# Antibody Fv mutants against an Intrasporangiaceae barstar domain protein

Target, a barstar (barnase inhibitor) domain-containing protein from Intrasporangiaceae: MIRTIGPKVDLAGLIADAIEEGREVHVVEATETKQGTLEAFAEALDFPGWFGHNLDALADCLDHLAEHATQPWELIVDHVAALRAADDPAYTGLHLVLADLTLRHPSIHVTLLAR

Starting Fv, with the heavy chain (HC) and light chain (LC) each numbered sequentially: VH: EVQLQQSGPELVQPGASVKISCKTSGYLFEYQTLHWVKQSHGKSLEWIGGIEPRNGRTSYKQSFKDKATLTVDKSSSTAYMELNSLTSEDSAVYYCATALYPYWGQGTLVTVSA VL: DILLTQSPAILSVSPGERVSFSCRASQSVDDYLHWFQQRINGSPRLLIEYAKKLKSGIPSRFSGSGSGTDFTLTINSVESEDIADYYCQQDYSEPDTFGSGTKLEIK

Here is the predicted structure of the unmutated complex.
């Protein structure tokens, strides 16, 4: 299940609330390109060296990390409106990957910031 | 307790520049947009712009794009606004405020010599 | 830019009276309309967010109503500490804009 918030956002409040709920918080900043956004995920979540820098590889890396998670997550993807405006197919693919992640791992909450 | 402490009043000459600081505490500075707002004497409040400290993204009201420059120093949780090429129309109280405006600085009076 | 027009410019009332402040937007802002109090020599203070939601710590004598283009702030029974300027503000569309303000005076 994906929550979308924005364009007006209290990001500091969202993070504080997630921490109070006992969630591990990850903040990823989307960019105007698919590759830049994939790199932002890799850096924010410290993906392994075998990450292939495509959406299928993103799905695999997220599943891998989720299976080994010791806390529920709050995964926040910021500036998704910028990605959507510049590369709508990449946004749609990203949304599908994240939606599937939340179905397979109910302890993972995803929040998109539409700004 | 969230606090926004602004630098003190400024008396400056036309054509000069001024840099106002806003030191923050009590919230996750890096993750919250900080806004700047102008209030001229006896007049309403006017949004100048905002900055996201984490990534340095800025947005400006069109009329302030060539007037104001917003920056941050994440290590000190301090935001700055520089106003250039000052005129008497820039004489005002300037506020910093956090996103959605629940917290405001005390204001900084800028007087361009008259 | 979305223009917010507040009326009247000055309200003069006696303590204990009910008072209402009007704010009208030049286009719909849905419920993205917020109310601020500013006492003399003070910073703005957020009272009401999203037209109707009273902020924590604000006295219950304050309330907000409206949506779209027409909004009202109400003080049920005015107290002397309520002497201030009152502003509406929208963040539906950038740039954020503030209303012209209404000054509350106590007789």
């Amino acid at each position: 299940m994906i929550r979308t918030i924005g364009p007006k956002v209290d990001l500091a409040g969202l993070i504080a609330d997630a921490i109070e709920e006992g969630r591990e918080v990850h903040v990823v900043e989307a960019t105007e390109t698919k590759q830049g956004t994939l790199e932002a995920f890799a850096e924010a979540l410290d993906f392994p060296g075998w990450f292939g820098h495509n959406l299928d590889a993103l799905a695999d890396c997220l599943d891998h990390l989720a299976e080994h998670a010791t806390q529920p997550w709050e995964l926040i993807v910021d500036h998704v409106a910028a990605l959507r405006a510049a590369d709508d197919p990449a946004y749609t693919g990203l949304h599908l990957v994240l939606a599937d992640l939340t179905l397979r791992h109910p302890s993972i909450h995803v929040t998109l910031l539409a700004r | 307790e969230v606090q926004l402490q602004q630098s003190g009043p400024e008396l400056v000459q036309p054509g000069a520049s001024v840099k106002i600081s806003c030191k923050t505490s009590g919230y996750l500075f890096e993750y919250q947009t900080l806004h700047w707002v102008k209030q001229s004497h006896g007049k309403s409040l006017e949004w100048i712009g905002g900055i996201e400290p984490r990534n340095g993204r800025t947005s400006y009201k069109q009329s302030f794009k060539d007037k104001a420059t917003l920056t941050v120093d994440k290590s000190s949780s301090t935001a700055y606004m520089e106003l250039n090429s000052l005129t008497s129309e820039d004489s005002a109280v300037y506020y910093c405020a956090t996103a959605l405006y629940p917290y405001w600085g005390q204001g900084t009076l800028v007087t361009v010599s008259a | 830019d979305i223009l917010l027009t507040q009326s009247p410019a000055i309200l003069s009332v006696s303590p204990g009276e009910r008072v209402s402040f009007s704010c009208r937007a030049s286009q719909s802002v849905d419920d993205y309309l917020h109310w601020f109090q500013q006492r003399i020599n003070g910073s703005p203070r957020l009272l009401i967010e999203y037209a109707k939601k009273l902020k924590s710590g604000i006295p219950s004598r304050f309330s907000g109503s409206g949506s779209g283009t027409d909004f009202t702030l109400t003080i049920n029974s005015v107290e002397s500490e309520d002497i201030a300027d009152y502003y509406c503000q929208q963040d539906y569309s950038e740039p954020d804009t503030f209303g012209s303000g209404t000054k509350l005076e106590i007789k």

All structures and binding outcomes here came from computation, and none was measured.

Mutant 1. HC Q32H was predicted to come out far behind the running best, the starting Fv. In CDR-H1, Q32 had packed against target D10 and A12 and hydrogen-bonded to D10 and the L11 backbone. The mutant could not be placed reliably on the target, perhaps because a rigid ring could not reproduce the bonds of the flexible amide.

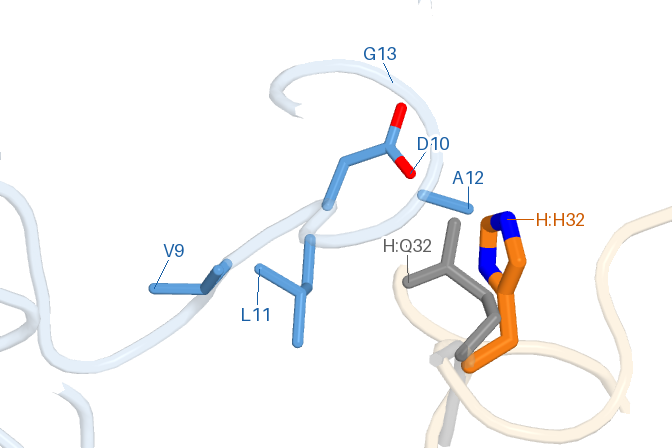
HC Q32H near target D10, L11 and A12, with the old side chain gray, the new one orange and target residues blue. Only one of the repeated predictions is pictured each time, with dashes for its possible hydrogen bonds; the text counts only contacts that most of the models share.

Mutant 2. HC Q32H/A99Q with LC Y32D was a large setback for predicted binding. HC A99, in CDR-H3, had only grazed target V9, and LC Y32, in CDR-L1, had no lasting contact. No dependable complex emerged, and HC Q32H alone could have accounted for that.

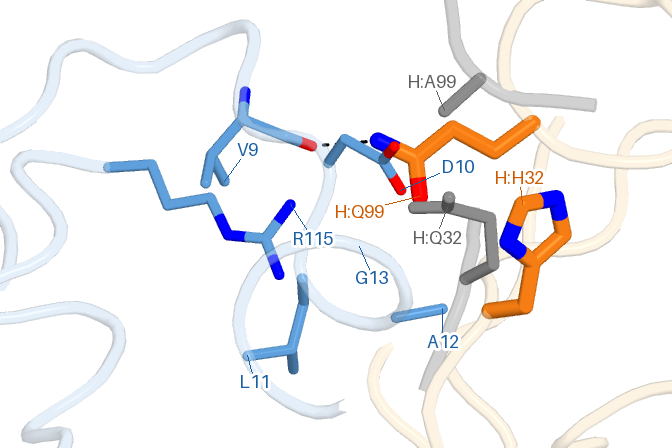
HC Q32H/A99Q near target V9, D10, L11 and A12.

Mutant 3. The HC L100N variant looked like a far worse binder than the running best in the model. L100, in CDR-H3, had rested against target D10. The mutant's position was uncertain, suggesting that this loop needed the leucine's nonpolar packing in the starting Fv.

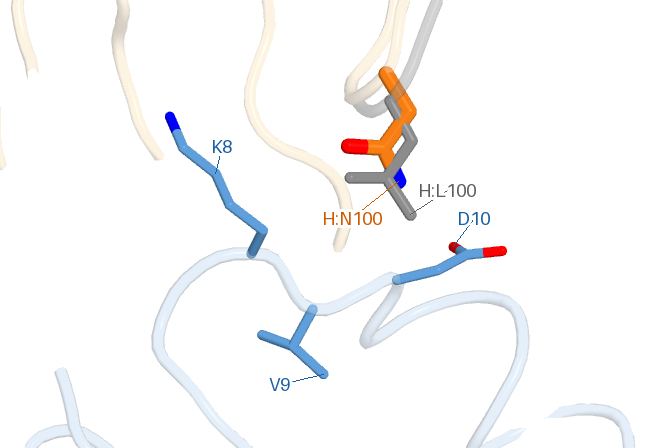
HC L100N near target K8, V9 and D10.

Mutant 4. HC Y27P/A99Q with LC D31S behaved computationally as a binder about equivalent to the running best. HC Q99 packed against target V9, which alanine had only brushed, and HC L28 reached target A16. However, HC Q32 lost its D10 contacts and its bond to the L11 backbone, so gains and losses may have cancelled. HC 27 and LC 31 made no steady contact before or after.

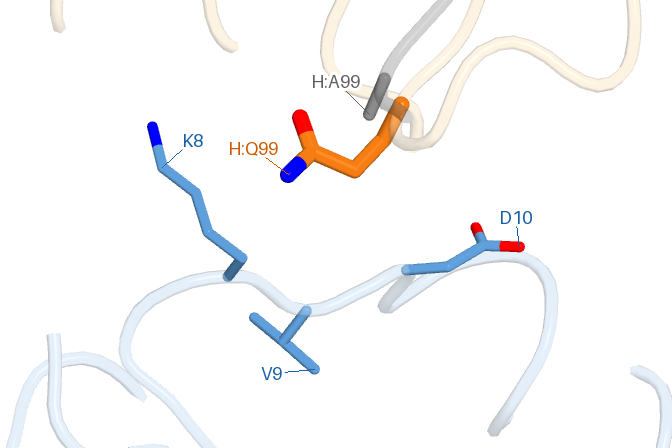
HC A99Q near target K8, V9 and D10.

Mutant 5. The predicted outcome of HC A99Q alone was a large loss of binding. Replacing the methyl group beside target V9 with a longer amide left no trustworthy pose. Since mutant 4 had tolerated this glutamine, its fit apparently depended on the other changes there.

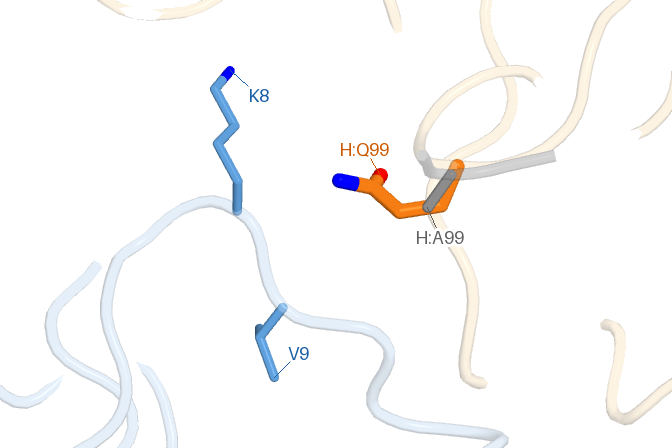
HC A99Q near target K8 and V9.

Mutant 6. HC Y27P/L34I/L100N was expected to bind better than the running best, and all three changes were carried forward. N100 only skimmed target V9 and D10, while HC A99 took over packing on D10. Neither position 27 nor 34, both in CDR-H1, had steady target contact before or after. As in mutant 4, HC L28 gained target A16, and HC Q32 lost both hydrogen bonds and its D10 packing. The shared proline may therefore have reseated the loop, though no change could be credited individually.

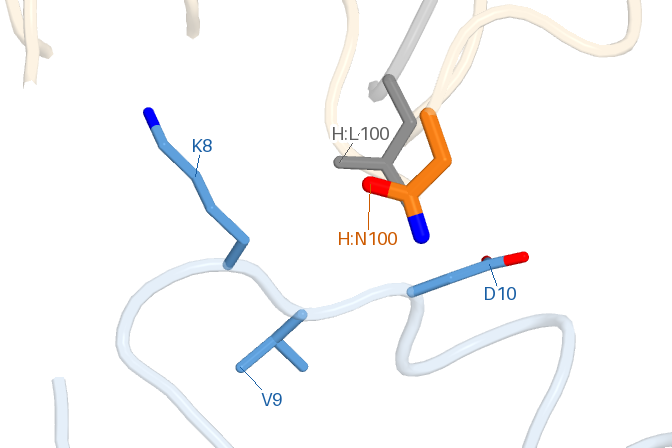
HC L100N beside target K8, V9 and D10.

Mutant 7. HC L28M/N55R with LC E94N was a setback for modelled binding. On the target helix, M28 kept I15 and A16 but lost the A12 contact that leucine had made. In CDR-H2, R55 traded a hydrogen bond to target E29 for salt bridges to E29 and E43, while HC R57 lost its own E29 bridge, possibly through competition. LC N94, in CDR-L3, added a hydrogen bond to target K8, but the new polar contacts evidently did not compensate.

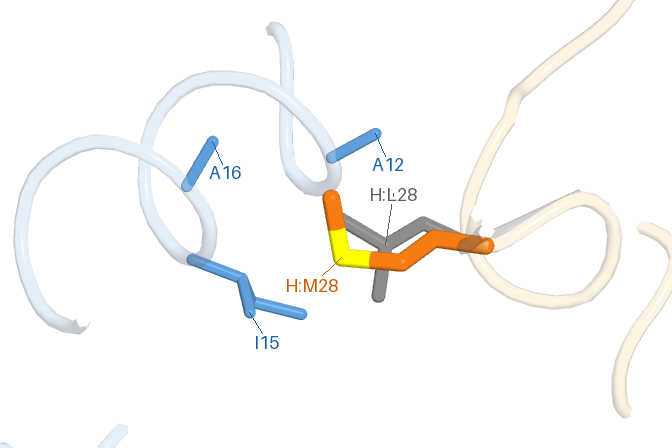
HC L28M near target A12, I15 and A16.

Mutant 8. The HC E52T/R54N/N55S variant with LC D91F looked, by prediction, like a much worse binder. In CDR-H2, T52 lost glutamate's salt bridge to target R115 and hydrogen bond to H79. N54 and S55 gave up a salt bridge and a hydrogen bond to target E29, keeping only faint contact. LC F91 still packed on target K8, as aspartate had, but HC Y31 lost its backbone bond to target A12. Shortening three neighbouring side chains probably dismantled the polar network.

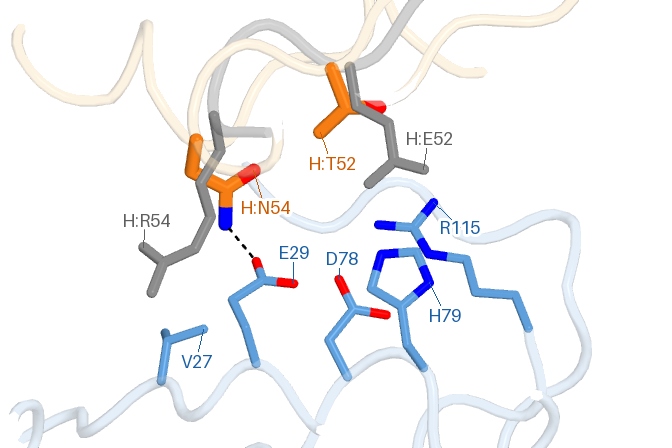
HC E52T/R54N near target E29, D78, H79 and R115.

Mutant 9. HC R54Q/A99T with LC D31N behaved in the model much like the running best. Q54 replaced the salt bridge to target E29 with packing there and a hydrogen bond to D78. HC R57 moved from target E29 to E32 and the A30 backbone, which may have offset HC E52 nearing the like-charged E29 and HC Y31 losing its backbone bond. HC T99 touched target D10 more lightly than alanine had, and LC 31 remained out of contact.

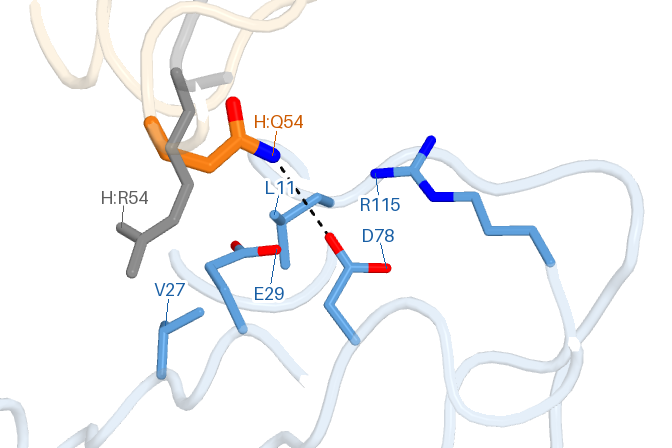
HC R54Q near target V27, E29 and D78.

Mutant 10. The computed outcome of HC L28M/R54L/R57L was a loss of binding. M28 again missed target A12. L54 and L57 packed on target E29 and H79 respectively, but both salt bridges to E29 were gone, and HC E52 now lay near that acid. Nonpolar residues probably suited this acidic patch poorly, although the methionine may have shared the blame.

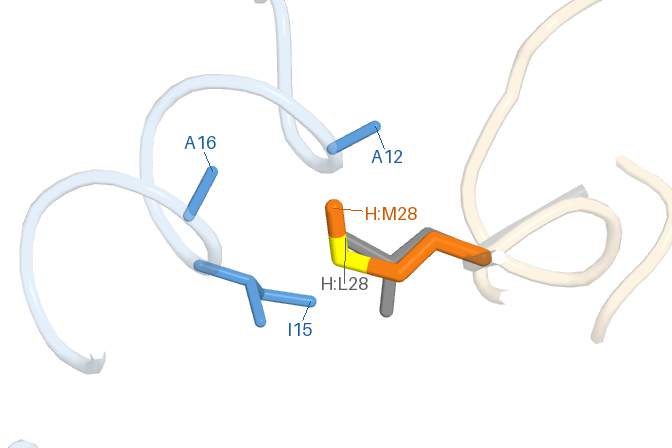
HC L28M beside target A12, I15 and A16.

Mutant 11. HC Q32Y/R54Q/G56D was predicted to fall far behind the running best. Q32 had packed on target A12, R54 had paired with target E29, and G56 had no regular contact. The model found no convincing placement. With R54Q tolerated in mutant 9, the likelier causes were the bulky tyrosine or the extra acid in CDR-H2.

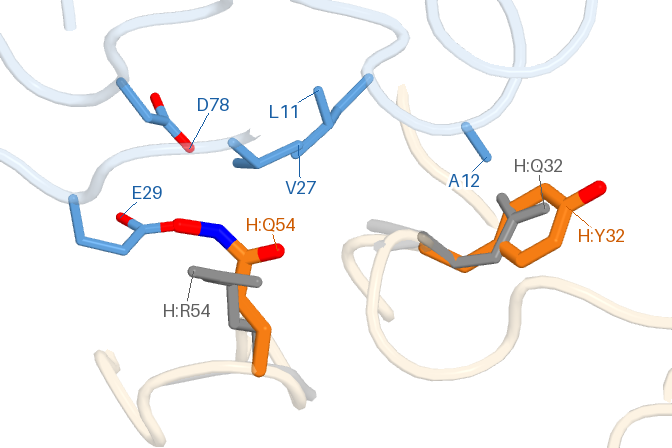
HC Q32Y/R54Q near target A12, E29 and D78.

Mutant 12. HC P27Y/Q32L/R54F was a severe setback for predicted binding. It removed the proline and put hydrophobic side chains where Q32 had met target A12 and R54 had bridged to target E29. No reliable complex was available to separate these effects.

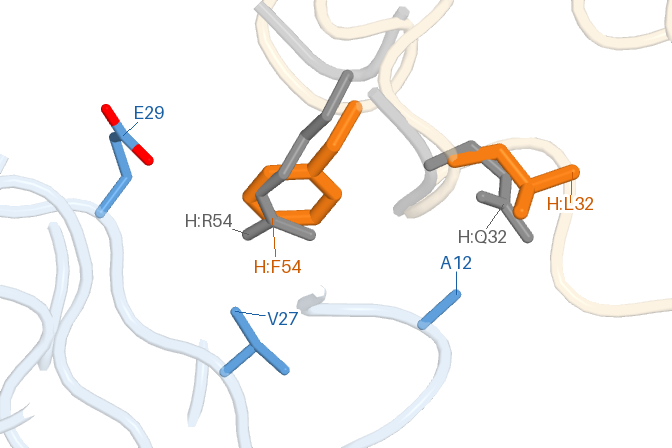
HC Q32L/R54F near target A12, V27 and E29.

Mutant 13. The HC A99Q variant looked like a better binder than the running best in the prediction, and it was carried forward. Glutamine kept alanine's packing on target D10 and extended it to K8, while HC N100 gained a hydrogen bond to the K8 backbone. The contrast with mutant 5 suggested that the changes from mutant 6 had made room for the longer side chain.

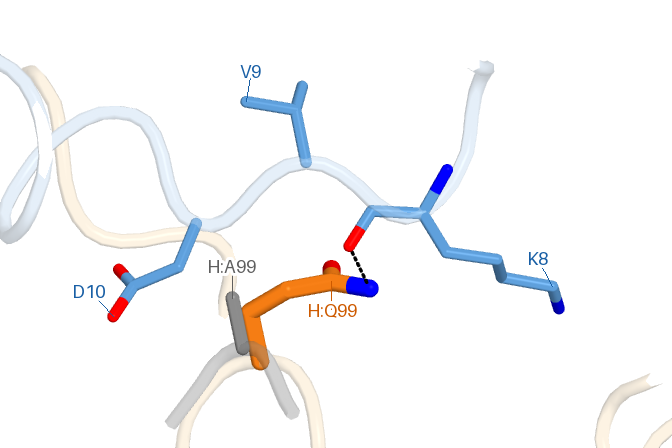
HC A99Q beside target K8, V9 and D10.

Mutant 14. HC Q32Y/I34L/R54E/Q99S behaved computationally as a badly compromised binder. R54 had engaged target V27 and E29, Q99 had packed on target K8 and D10, and Q32 on A12, while I34 had no steady contact. The mutant had no well-defined pose. Repulsion between HC E54 and target E29 was plausible, as were crowding by tyrosine and the shorter reach of serine.

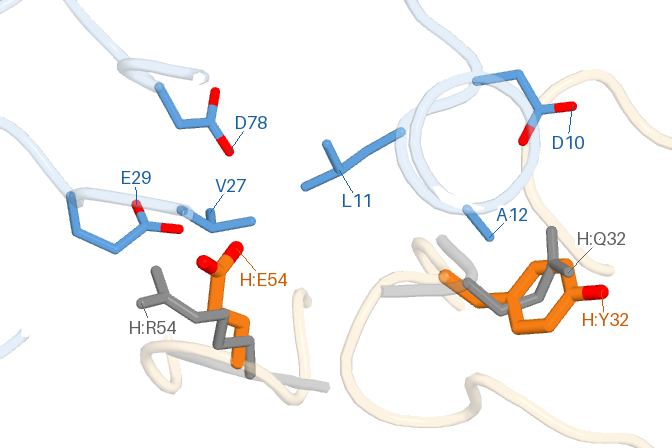
HC Q32Y/R54E near target A12, V27, E29 and D78.

Mutant 15. The predicted outcome of HC Q32H was no real change in binding. Histidine packed on target A12 just as glutamine had. Unlike in mutant 1, Q32 had no hydrogen bonds to the target left to lose, which probably explained the tolerance.

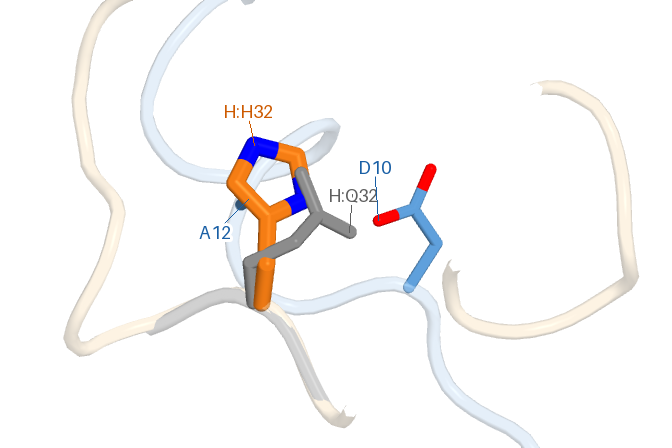
HC Q32H near target D10 and A12.

Mutant 16. HC Q32H/P53A with LC D30G/Y32D was expected to come out ahead of the running best, and all four changes were kept. HC H32 retained the packing on target A12. HC 53 in CDR-H2 and LC 30 and 32 in CDR-L1 had no steady contact before or after, so the contacts did not explain the gain. Because Q32H alone had been neutral, at least one of the others presumably contributed indirectly.

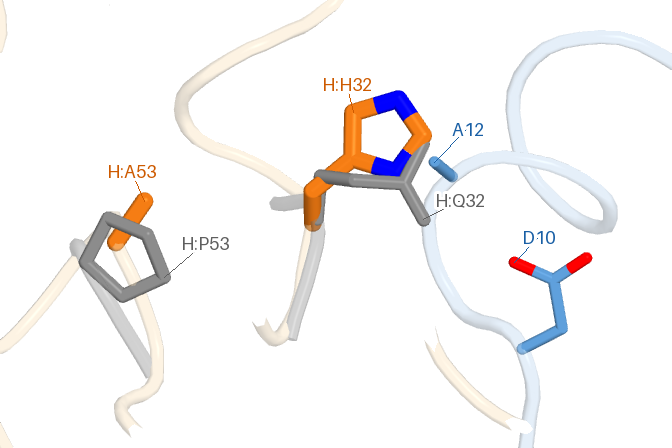
HC Q32H/P53A with target D10 and A12.

Mutant 17. HC R54Q was about neutral for modelled binding and was not kept. By now R54 packed on target V27 and hydrogen-bonded to its backbone, with no salt bridge. Glutamine only grazed V27 and E29, suggesting that those arginine contacts contributed little.

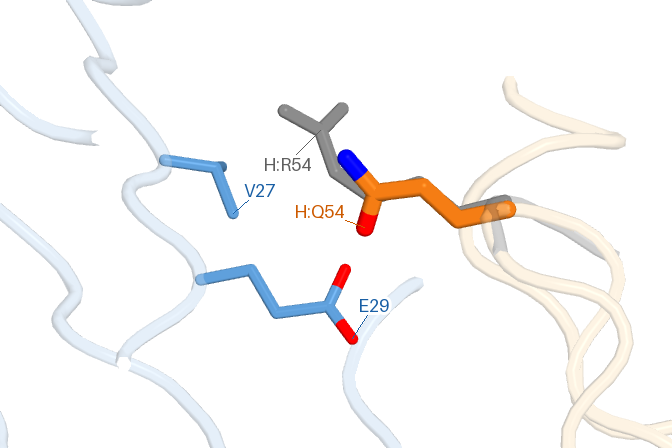
HC R54Q near target V27 and E29.

The overall best was mutant 16, carrying HC Y27P/Q32H/L34I/P53A/A99Q/L100N and LC D30G/Y32D. It had a confidently modelled interface and was predicted to bind far better than the starting Fv.

Final sequence: VH: EVQLQQSGPELVQPGASVKISCKTSGPLFEYHTIHWVKQSHGKSLEWIGGIEARNGRTSYKQSFKDKATLTVDKSSSTAYMELNSLTSEDSAVYYCATQNYPYWGQGTLVTVSA VL: DILLTQSPAILSVSPGERVSFSCRASQSVGDDLHWFQQRINGSPRLLIEYAKKLKSGIPSRFSGSGSGTDFTLTINSVESEDIADYYCQQDYSEPDTFGSGTKLEIK

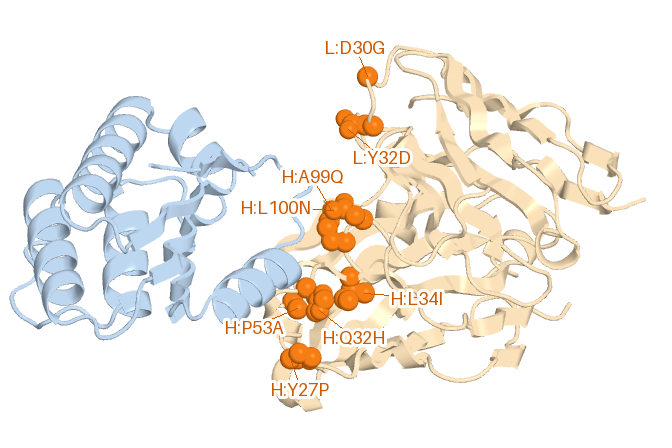
The final complex, with the target pale blue, the binder pale orange and side chains that differ from the start as orange spheres.

For this target, the predictions favored hydrophobic cover of L11, A12, I15, A16 and V27, supplied by HC L28 and Y31, with glutamine or histidine at HC 32 against A12. At target K8 and D10 they favored amides at HC 99 and 100, though each had been harmful alone in the starting Fv and appeared only in competitive designs that also carried HC P27. LC D91 and the untested LC D96 flanked target K8, the latter forming a salt bridge.

Around target E29, H79 and R115, the predictions favored a polar CDR-H2: an acid at HC 52 for R115, an amide at HC 55 for E29, and arginine at HC 57 for E29 and H79. HC 54 accepted arginine or glutamine. Changes to avoid, on the evidence of combined mutants only, were methionine at HC 28, tyrosine or leucine at HC 32, and shortened, hydrophobic or additional acidic side chains facing target E29.